The target is pyridoxamine 5'-phosphate oxidase from Nitrososphaerota.

Target sequence: MKILDASEPEFGGPMTEEEVRDFLINSNKNIHISTLDEKGEPNIHPTWYYFDDRNEKIYIESGRESRKTQNLRRNNKIYFCIDDDRIPYKGVRGKGTVRISDDVDYNLPTIEKIVVKYLGSVEHPMSHTIISKIRGGDAILLEITPKFYATWDHSKVKR

Starting minibinder: GLSPGNRAQARRLLARIEAFEDRHKPALGRVLAEQFFKMVREFRADPARLPAFLNFAEVAAQYLSNNHDVPPDSPLKRDLDALVADLREAVRAS

Backbone model:
């Protein structure tokens, strides 16, 4: 992965690759994704995500006919931000491209990881809802290939 | 048991939930509407499940907005947000 420094000049520092990986795996924060509408204007969508450490892609559940899905069919470019807004601040932002997957067998293992991550169990009533929407085709998976991560971690001390 | 006042409040809250479900069943779609109906049956059978129903409604409201881009001023989202607010008040007061 390509990592850039987005920390403050006077304090903090960028994350290492291992710190970015650990942050993406362990953060229960929303991902905020930006897409472009039919007029080329930005839209922003806070949602849940799963980072797959093996292929280094970020996965998002989305409604098949949602605004963000329609925007990404027209223009697959995306910007994203995942941040921890408690002091000391840390986070990542970056850009990438999206592949839209409606392959249920491909999508289900990742959807189960998303719902376990944010809802604690595949048995949560909304976990049943989300999984059923994927099985029935009302929801799809957005697969983000990140180009870079611009990172900050304010807990790092500049000596 | 619940006091006569608390039972009356639970019945009024249930009536609002059922009215919401009846009004918005088509807009929720089959899958979410079926899960909503199950949660309503569980709450009717056991009013102590109000916090579980609130958690479900909160997550559903966020899910419709974020994952399906349902506008906040749509009839469905407006009524669901109002219902969530009433459920929060009921949980806080209990």
């Amino acid at each position: 992965m390509k990592i850039l420094d987005a920390s403050e000049p006077e304090f903090g520092g960028p994350m290492t690759e291992e710190e970015v990986r650990d942050f993406l795996i362990n953060s229960n924060k929303n991902i905020h994704i930006s897409t472009l509408d039919e007029k080329g204007e930005p839209n922003i969508h806070p949602t849940w995500y799963y980072f797959d450490d093996r292929n280094e892609k970020i996965y998002i559940e989305s409604g098949r006919e949602s605004r963000k899905t329609q925007n990404l069919r027209r223009n697959n470019k995306i910007y994203f931000c995942i941040d921890d807004d408690r002091i000391p601040y840390k986070g990542v932002r970056g850009k990438g491209t999206v592949r839209i997957s409606d392959d249920v067998d491909y999508n289900l293992p990742t959807i189960e990881k998303i719902v376990v991550k944010y809802l604690g169990s595949v048995e949560h009533p909304m976990s049943h809802t989300i999984i059923s929407k994927i099985r029935g085709g009302d929801a799809i998976l957005l697969e983000i290939t990140p180009k870079f991560y611009a990172t900050w971690d304010h807990s790092k001390v500049k000596r | 048991g619940l006091s006569p006042g608390n039972r009356a409040q639970a019945r009024r809250l249930l009536a609002r939930i059922e009215a919401f479900e009846d009004r918005h069943k088509p807009a929720l779609g089959r899958v979410l509407a079926e899960q909503f109906f199950k949660m309503v049956r569980e709450f009717r059978a056991d009013p102590a499940r109000l916090p579980a129903f609130l958690n479900f409604a909160e997550v559903a409201a966020q899910y419709l907005s974020n994952n399906h881009d349902v506008p906040p001023d749509s009839p469905l989202k407006r009524d669901l947000d109002a219902l969530v607010a009433d459920l929060r008040e009921a949980v806080r007061a209990s």

Every structure and binding effect here is computed rather than measured, so take each as a prediction.

Is L76K, in the binder's fourth helix, a favourable change for binding?

Result: No, it is predicted to be strongly unfavourable. L76 has no lasting contact with the target, yet the lysine candidate cannot be placed with confidence. The contacts do not explain this, though the charge may disturb the binder's own packing.

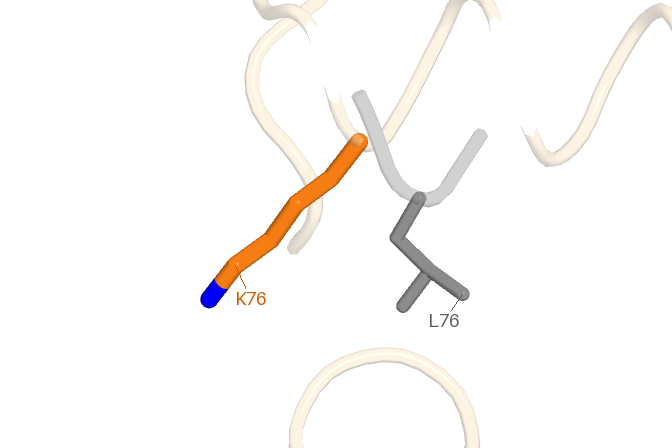
L76K overlaid on the earlier pose, with the old side chain gray and the new one orange; target residues, blue in close-ups, are too distant to appear. Only one of the repeated predictions is pictured each time, with dashes for its possible hydrogen bonds; some don't hold up in repeat predictions, and the text doesn't count them.

Can we make N67Y, in the third helix, without losing binding?

Result: No, predicted binding drops sharply. N67 hydrogen-bonds to the side chain and backbone of target E61, while its own backbone bonds to target G63 and K68. Tyrosine yields no reliable complex, perhaps because its long, hydroxyl-tipped ring cannot fit this polar network.

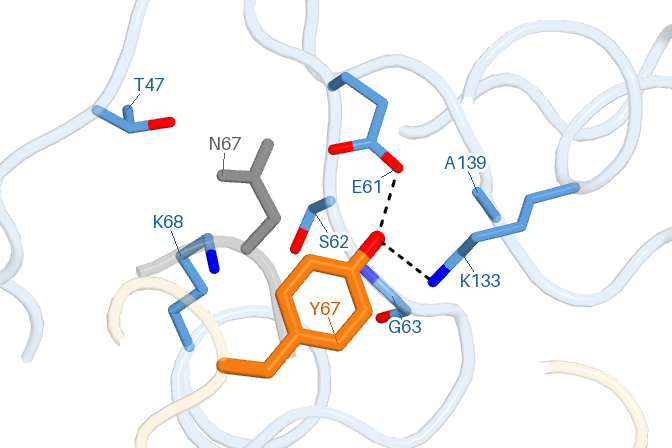
N67Y with target T47, E61, G63, K68 and K133.

How should M39Y, in the second helix, rank against the running best?

Result: Below it in predicted binding, so the starting design stays. M39 rests against target P125, and with tyrosine the binding mode becomes uncertain. A rigid ring may suit this spot less well than a flexible chain.

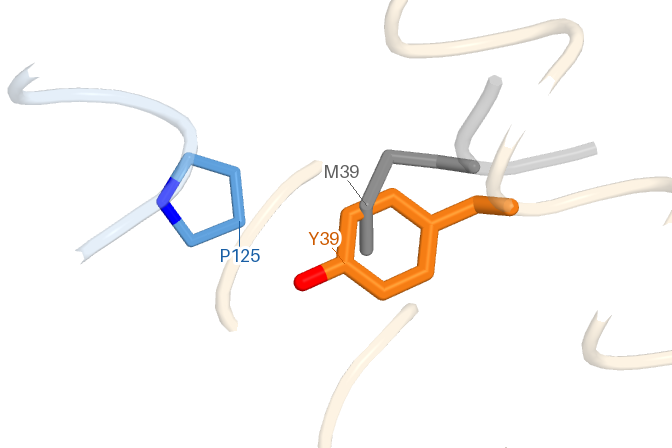
M39Y beside target P125.

Is M39Q, at that same position, a favourable change?

Result: Yes, the predicted gain is large, and this candidate becomes the running best. Glutamine keeps the contact with target P125, and binder L32 now reaches target M126. Slender like methionine but more polar, glutamine may let the helix settle better, although the contacts change little for so large an effect.

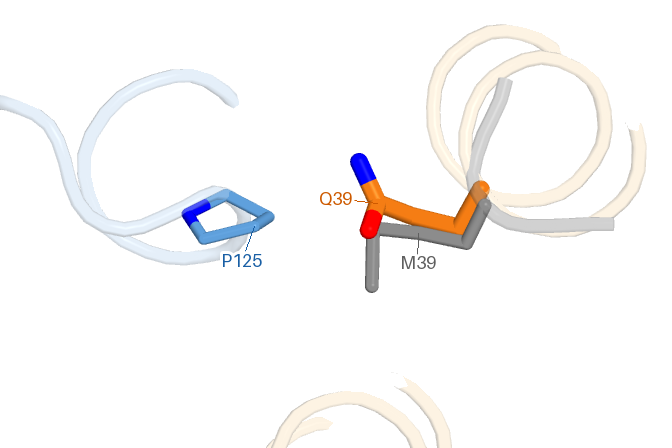
M39Q beside target P125.

Can we combine Y63E in the third helix with D69Q in the following loop and keep binding?

Result: No, binding is expected to fall steeply. Y63 hydrogen-bonds to target E61 and lies against target M126, I130 and K133. Binder D69 bonds to target H45 and the backbone of target R67 and K68. With both replaced, no dependable pose emerges. Glutamate removes a ring and could repel E61, but the two changes cannot be judged separately.

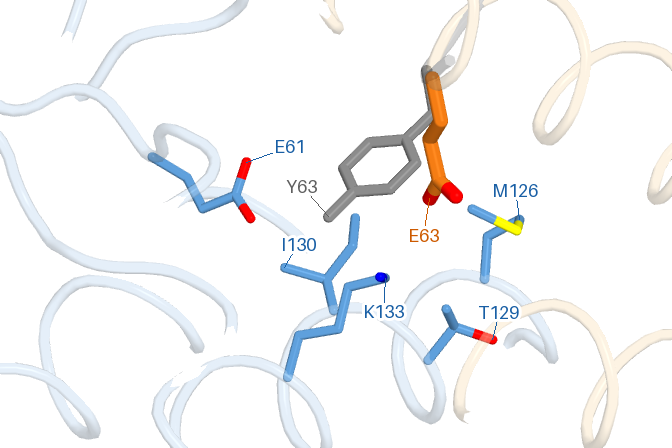
Y63E overlaid on the earlier pose, with target E61, M126, I130 and K133.

Where should a candidate with F56H and N66D, both in the third helix, rank?

Result: Far below the running best in predicted binding. F56 covers target P125 and M126, and the binder's N66 side chain bonds to the backbone of target P46. The new candidate finds no convincing placement. Histidine is less hydrophobic than phenylalanine, and aspartate cannot donate a hydrogen bond as asparagine does, so either could be responsible.

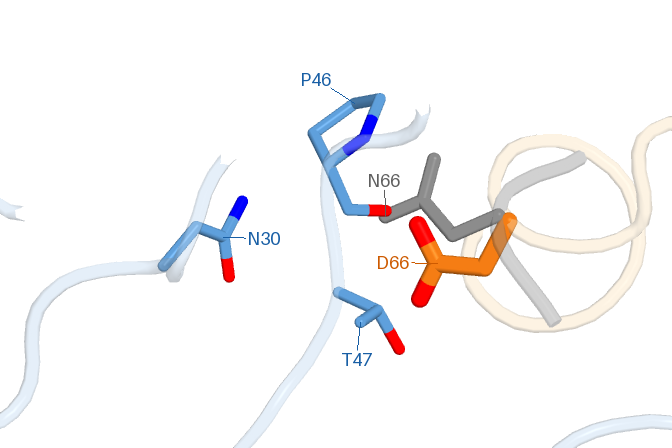
N66D overlaid on the earlier pose, with target N30, P46 and T47.

Does N55R, in the third helix, favour binding?

Result: No, it is computed to be very unfavourable. N55 hydrogen-bonds to target H124, whereas arginine finds no steady partner. Binder L32 also loses target M126, and new contacts from binder N67 and D69 to target E61 and S66, respectively, do not compensate. The site seems to suit a short, neutral polar group.

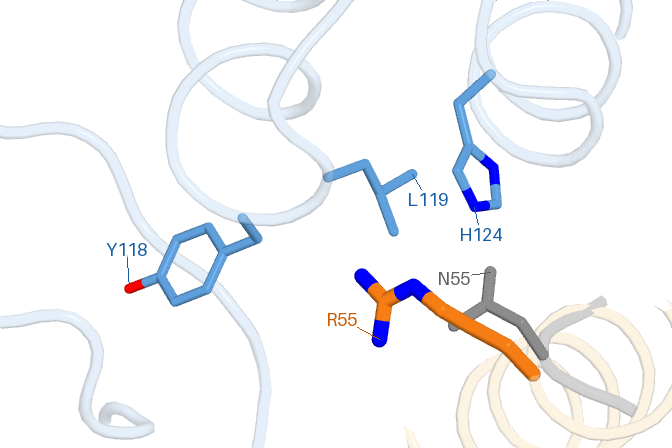
N55R with target Y118, L119 and H124.

Could we order N66S together with D69I without worrying about binding?

Result: No, predicted binding drops. Serine preserves the bonds to target P46 and K68, but isoleucine gives up the aspartate's hold on target H45, R67 and K68. Nearby, binder H68 picks up target H45, and binder N67 trades its bonds to the backbone of target E61 and G63 for one to K68. The missing aspartate is a plausible cause, though it is not tested alone.

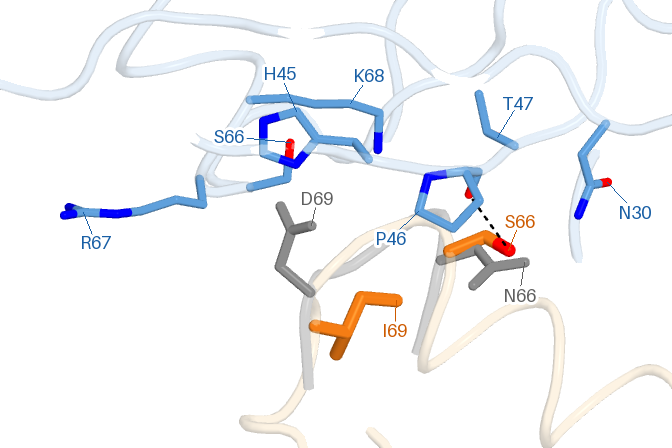
N66S and D69I with target H45, P46, T47, R67 and K68.

How should N55K with D69G rank against the running best?

Result: Far below it, by prediction, and without a trustworthy pose. The pair removes the side chains that bond to target H124 and H45, and glycine may also loosen the binder's loop. Both positions figure in earlier losses, but we cannot divide the blame.

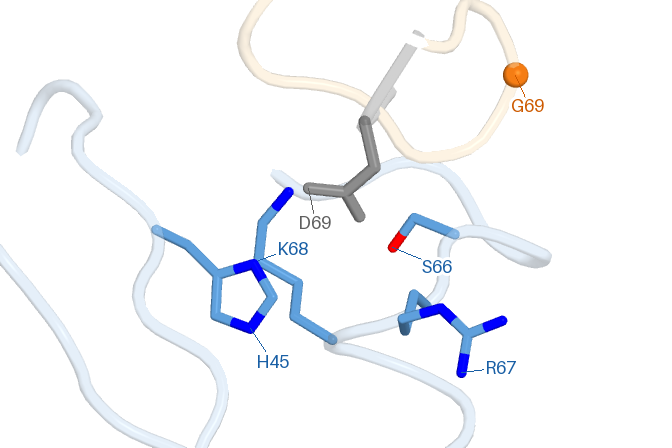
D69G overlaid on the earlier pose, with target H45, S66, R67 and K68.

Is N67F a favourable change?

Result: It is predicted to be neutral, so the running best still carries only M39Q. Phenylalanine leans on target E61 in place of the asparagine's hydrogen bonds to target E61, G63 and K68, and binder D69 loses its bond to the K68 backbone. Packing apparently offsets the lost bonds, which suggests that ring bulk alone does not explain the tyrosine result.

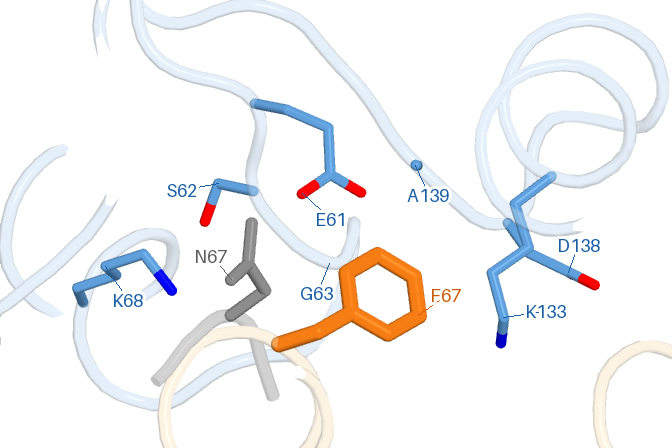
N67F with target E61, G63, K68 and K133.

Can we make V31D in the second helix and H68G in the loop without losing binding?

Result: Yes, binding is predicted to improve, and both changes join the running best. V31 touches target T129 and K133; aspartate keeps K133 and hydrogen-bonds to target S132, despite the like charge of target D138 nearby. Glycine gives up the histidine's contact with K133, while binder N66 and N67 lose their bonds to target P46 and G63, respectively. The new polar contact or a more flexible loop could help, and this candidate cannot tell us which.

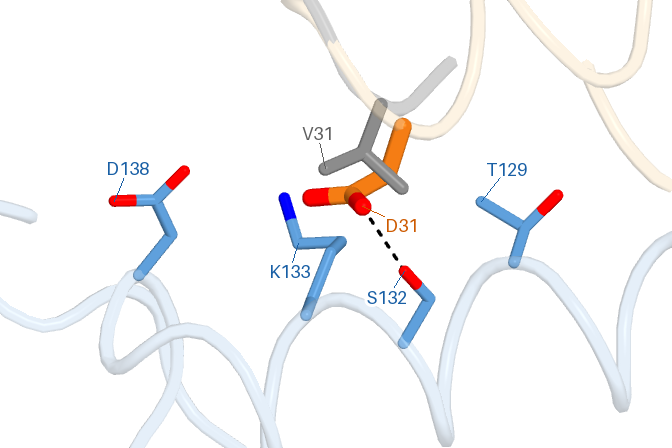
V31D with target T129, S132, K133 and D138.

On this background, how should N67F rank against the running best?

Result: Above it in predicted binding, and the change is carried forward. Here the N67 side chain bonds to target T47 rather than E61. Phenylalanine spreads across target N30, P46, T47 and W48 and keeps the backbone bond to target K68. Binder D69 gains target S66 but loses H45, and binder L32 and N66 draw away from target M126 and P46.

The same change is neutral on the earlier background, where the ring lies against E61. The neighbouring glycine may now let it reach a broader, more hydrophobic surface, so a change is worth retesting when its surroundings shift.

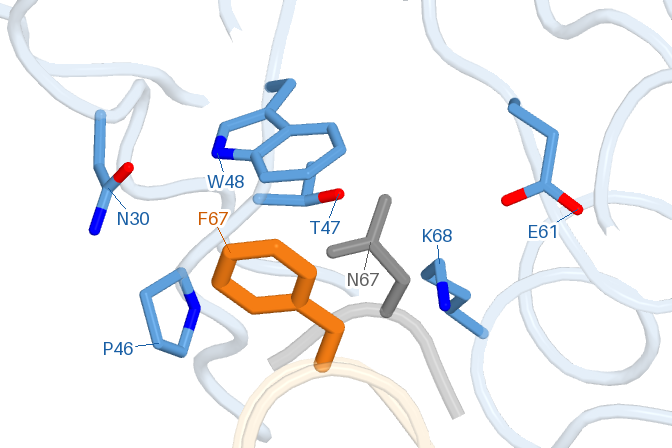
N67F with target N30, P46, T47, W48, E61 and K68.

Is N66I, just next door, favourable for binding?

Result: No, it is modelled as unfavourable. N66 now only grazes target P46, and isoleucine sits more fully against it. The contacts offer no explanation for the loss, and they show that extra packing need not help.

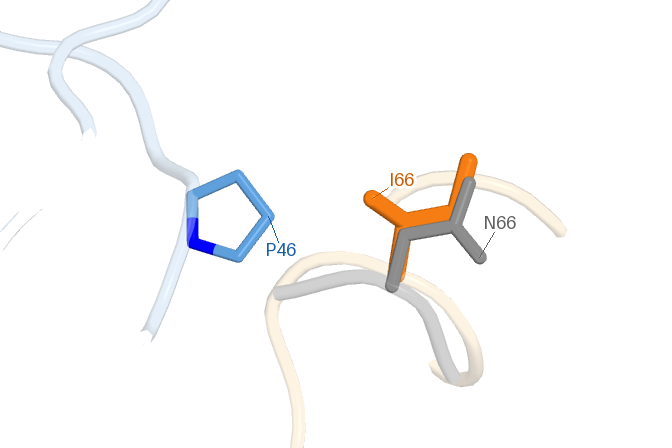
N66I beside target P46.

Can we make D31L and expect binding to hold?

Result: No, the predicted loss is large. Leucine still touches target S132 and K133 but cannot make the hydrogen bond to S132. Binder L32, Q35 and N66 gain contacts, while binder Y63 loses packing against target E61 and binder F67 loses target N30. This single change supports a role for the aspartate, probably because a carboxylate suits the serine hydroxyl and the nearby lysine.

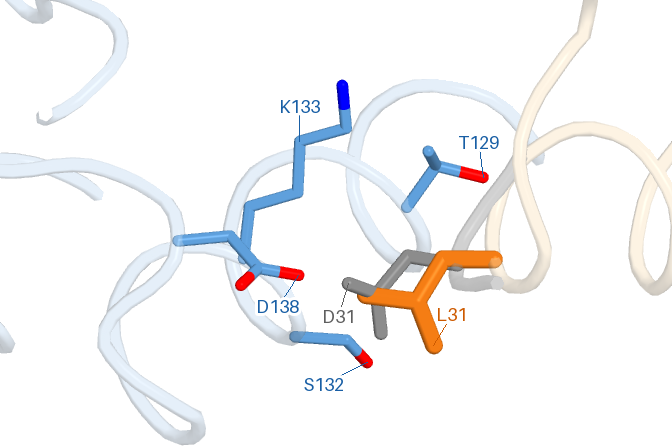
D31L with target T129, S132, K133 and D138.

Where should Q35T, in the second helix, rank?

Result: About level in predicted binding, so the running best keeps Q35. Threonine retains the contact with target P125 and adds a hydrogen bond to target T129, while binder L32 regains target M126. The new bond may do little more than replace one to water.

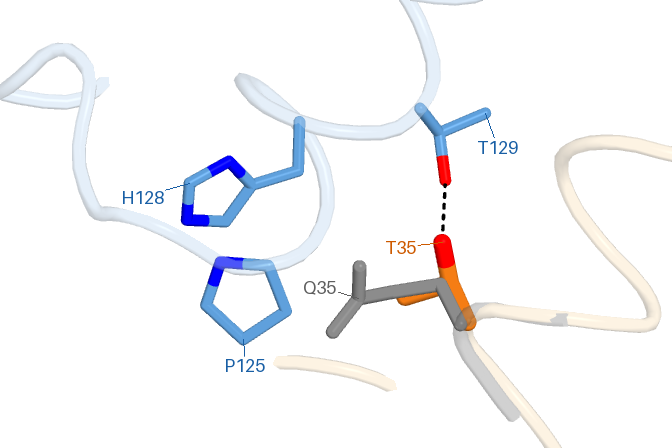
Q35T with target P125, H128 and T129.

The best design overall carries V31D, M39Q, N67F and H68G. Its modelled interface is confident, and its predicted binding ranks far above that of the start.

Final sequence: GLSPGNRAQARRLLARIEAFEDRHKPALGRDLAEQFFKQVREFRADPARLPAFLNFAEVAAQYLSNFGDVPPDSPLKRDLDALVADLREAVRAS

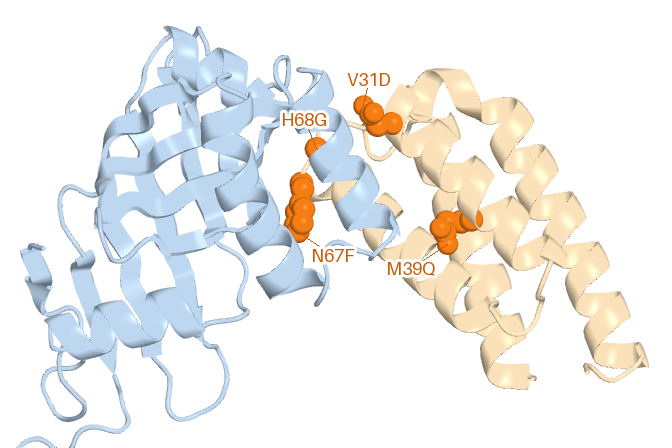
The whole final complex, with the target pale blue, the binder pale orange and the side chains that differ from the start shown as orange spheres.

What, then, does this target want from a binder? The predictions favour hydrophobic cover for target L119, P125, M126 and I130, supplied by binder F56, V59 and Y63, with the tyrosine also bonding to target E61 and K133. None of these three is tested alone. Around them, the predictions favour modestly sized polar side chains on the binder: aspartate at 31 for target S132, glutamine at 39 against target P125, and asparagine at 55 for target H124. Binder position 35 accepts glutamine or threonine.

At the end of the binder's third helix, they favour phenylalanine at 67 against target N30 and P46 to W48, once binder D31 and G68 are in place. Binder D69, beside target S66 and R67, is best kept, since every pair of changes that replaces it loses predicted binding.

In the binder, the predictions argue against tyrosine at 39 or 67, leucine at 31, long basic side chains at 55, isoleucine at 66 and lysine at 76, even though that position makes no steady contact with the target.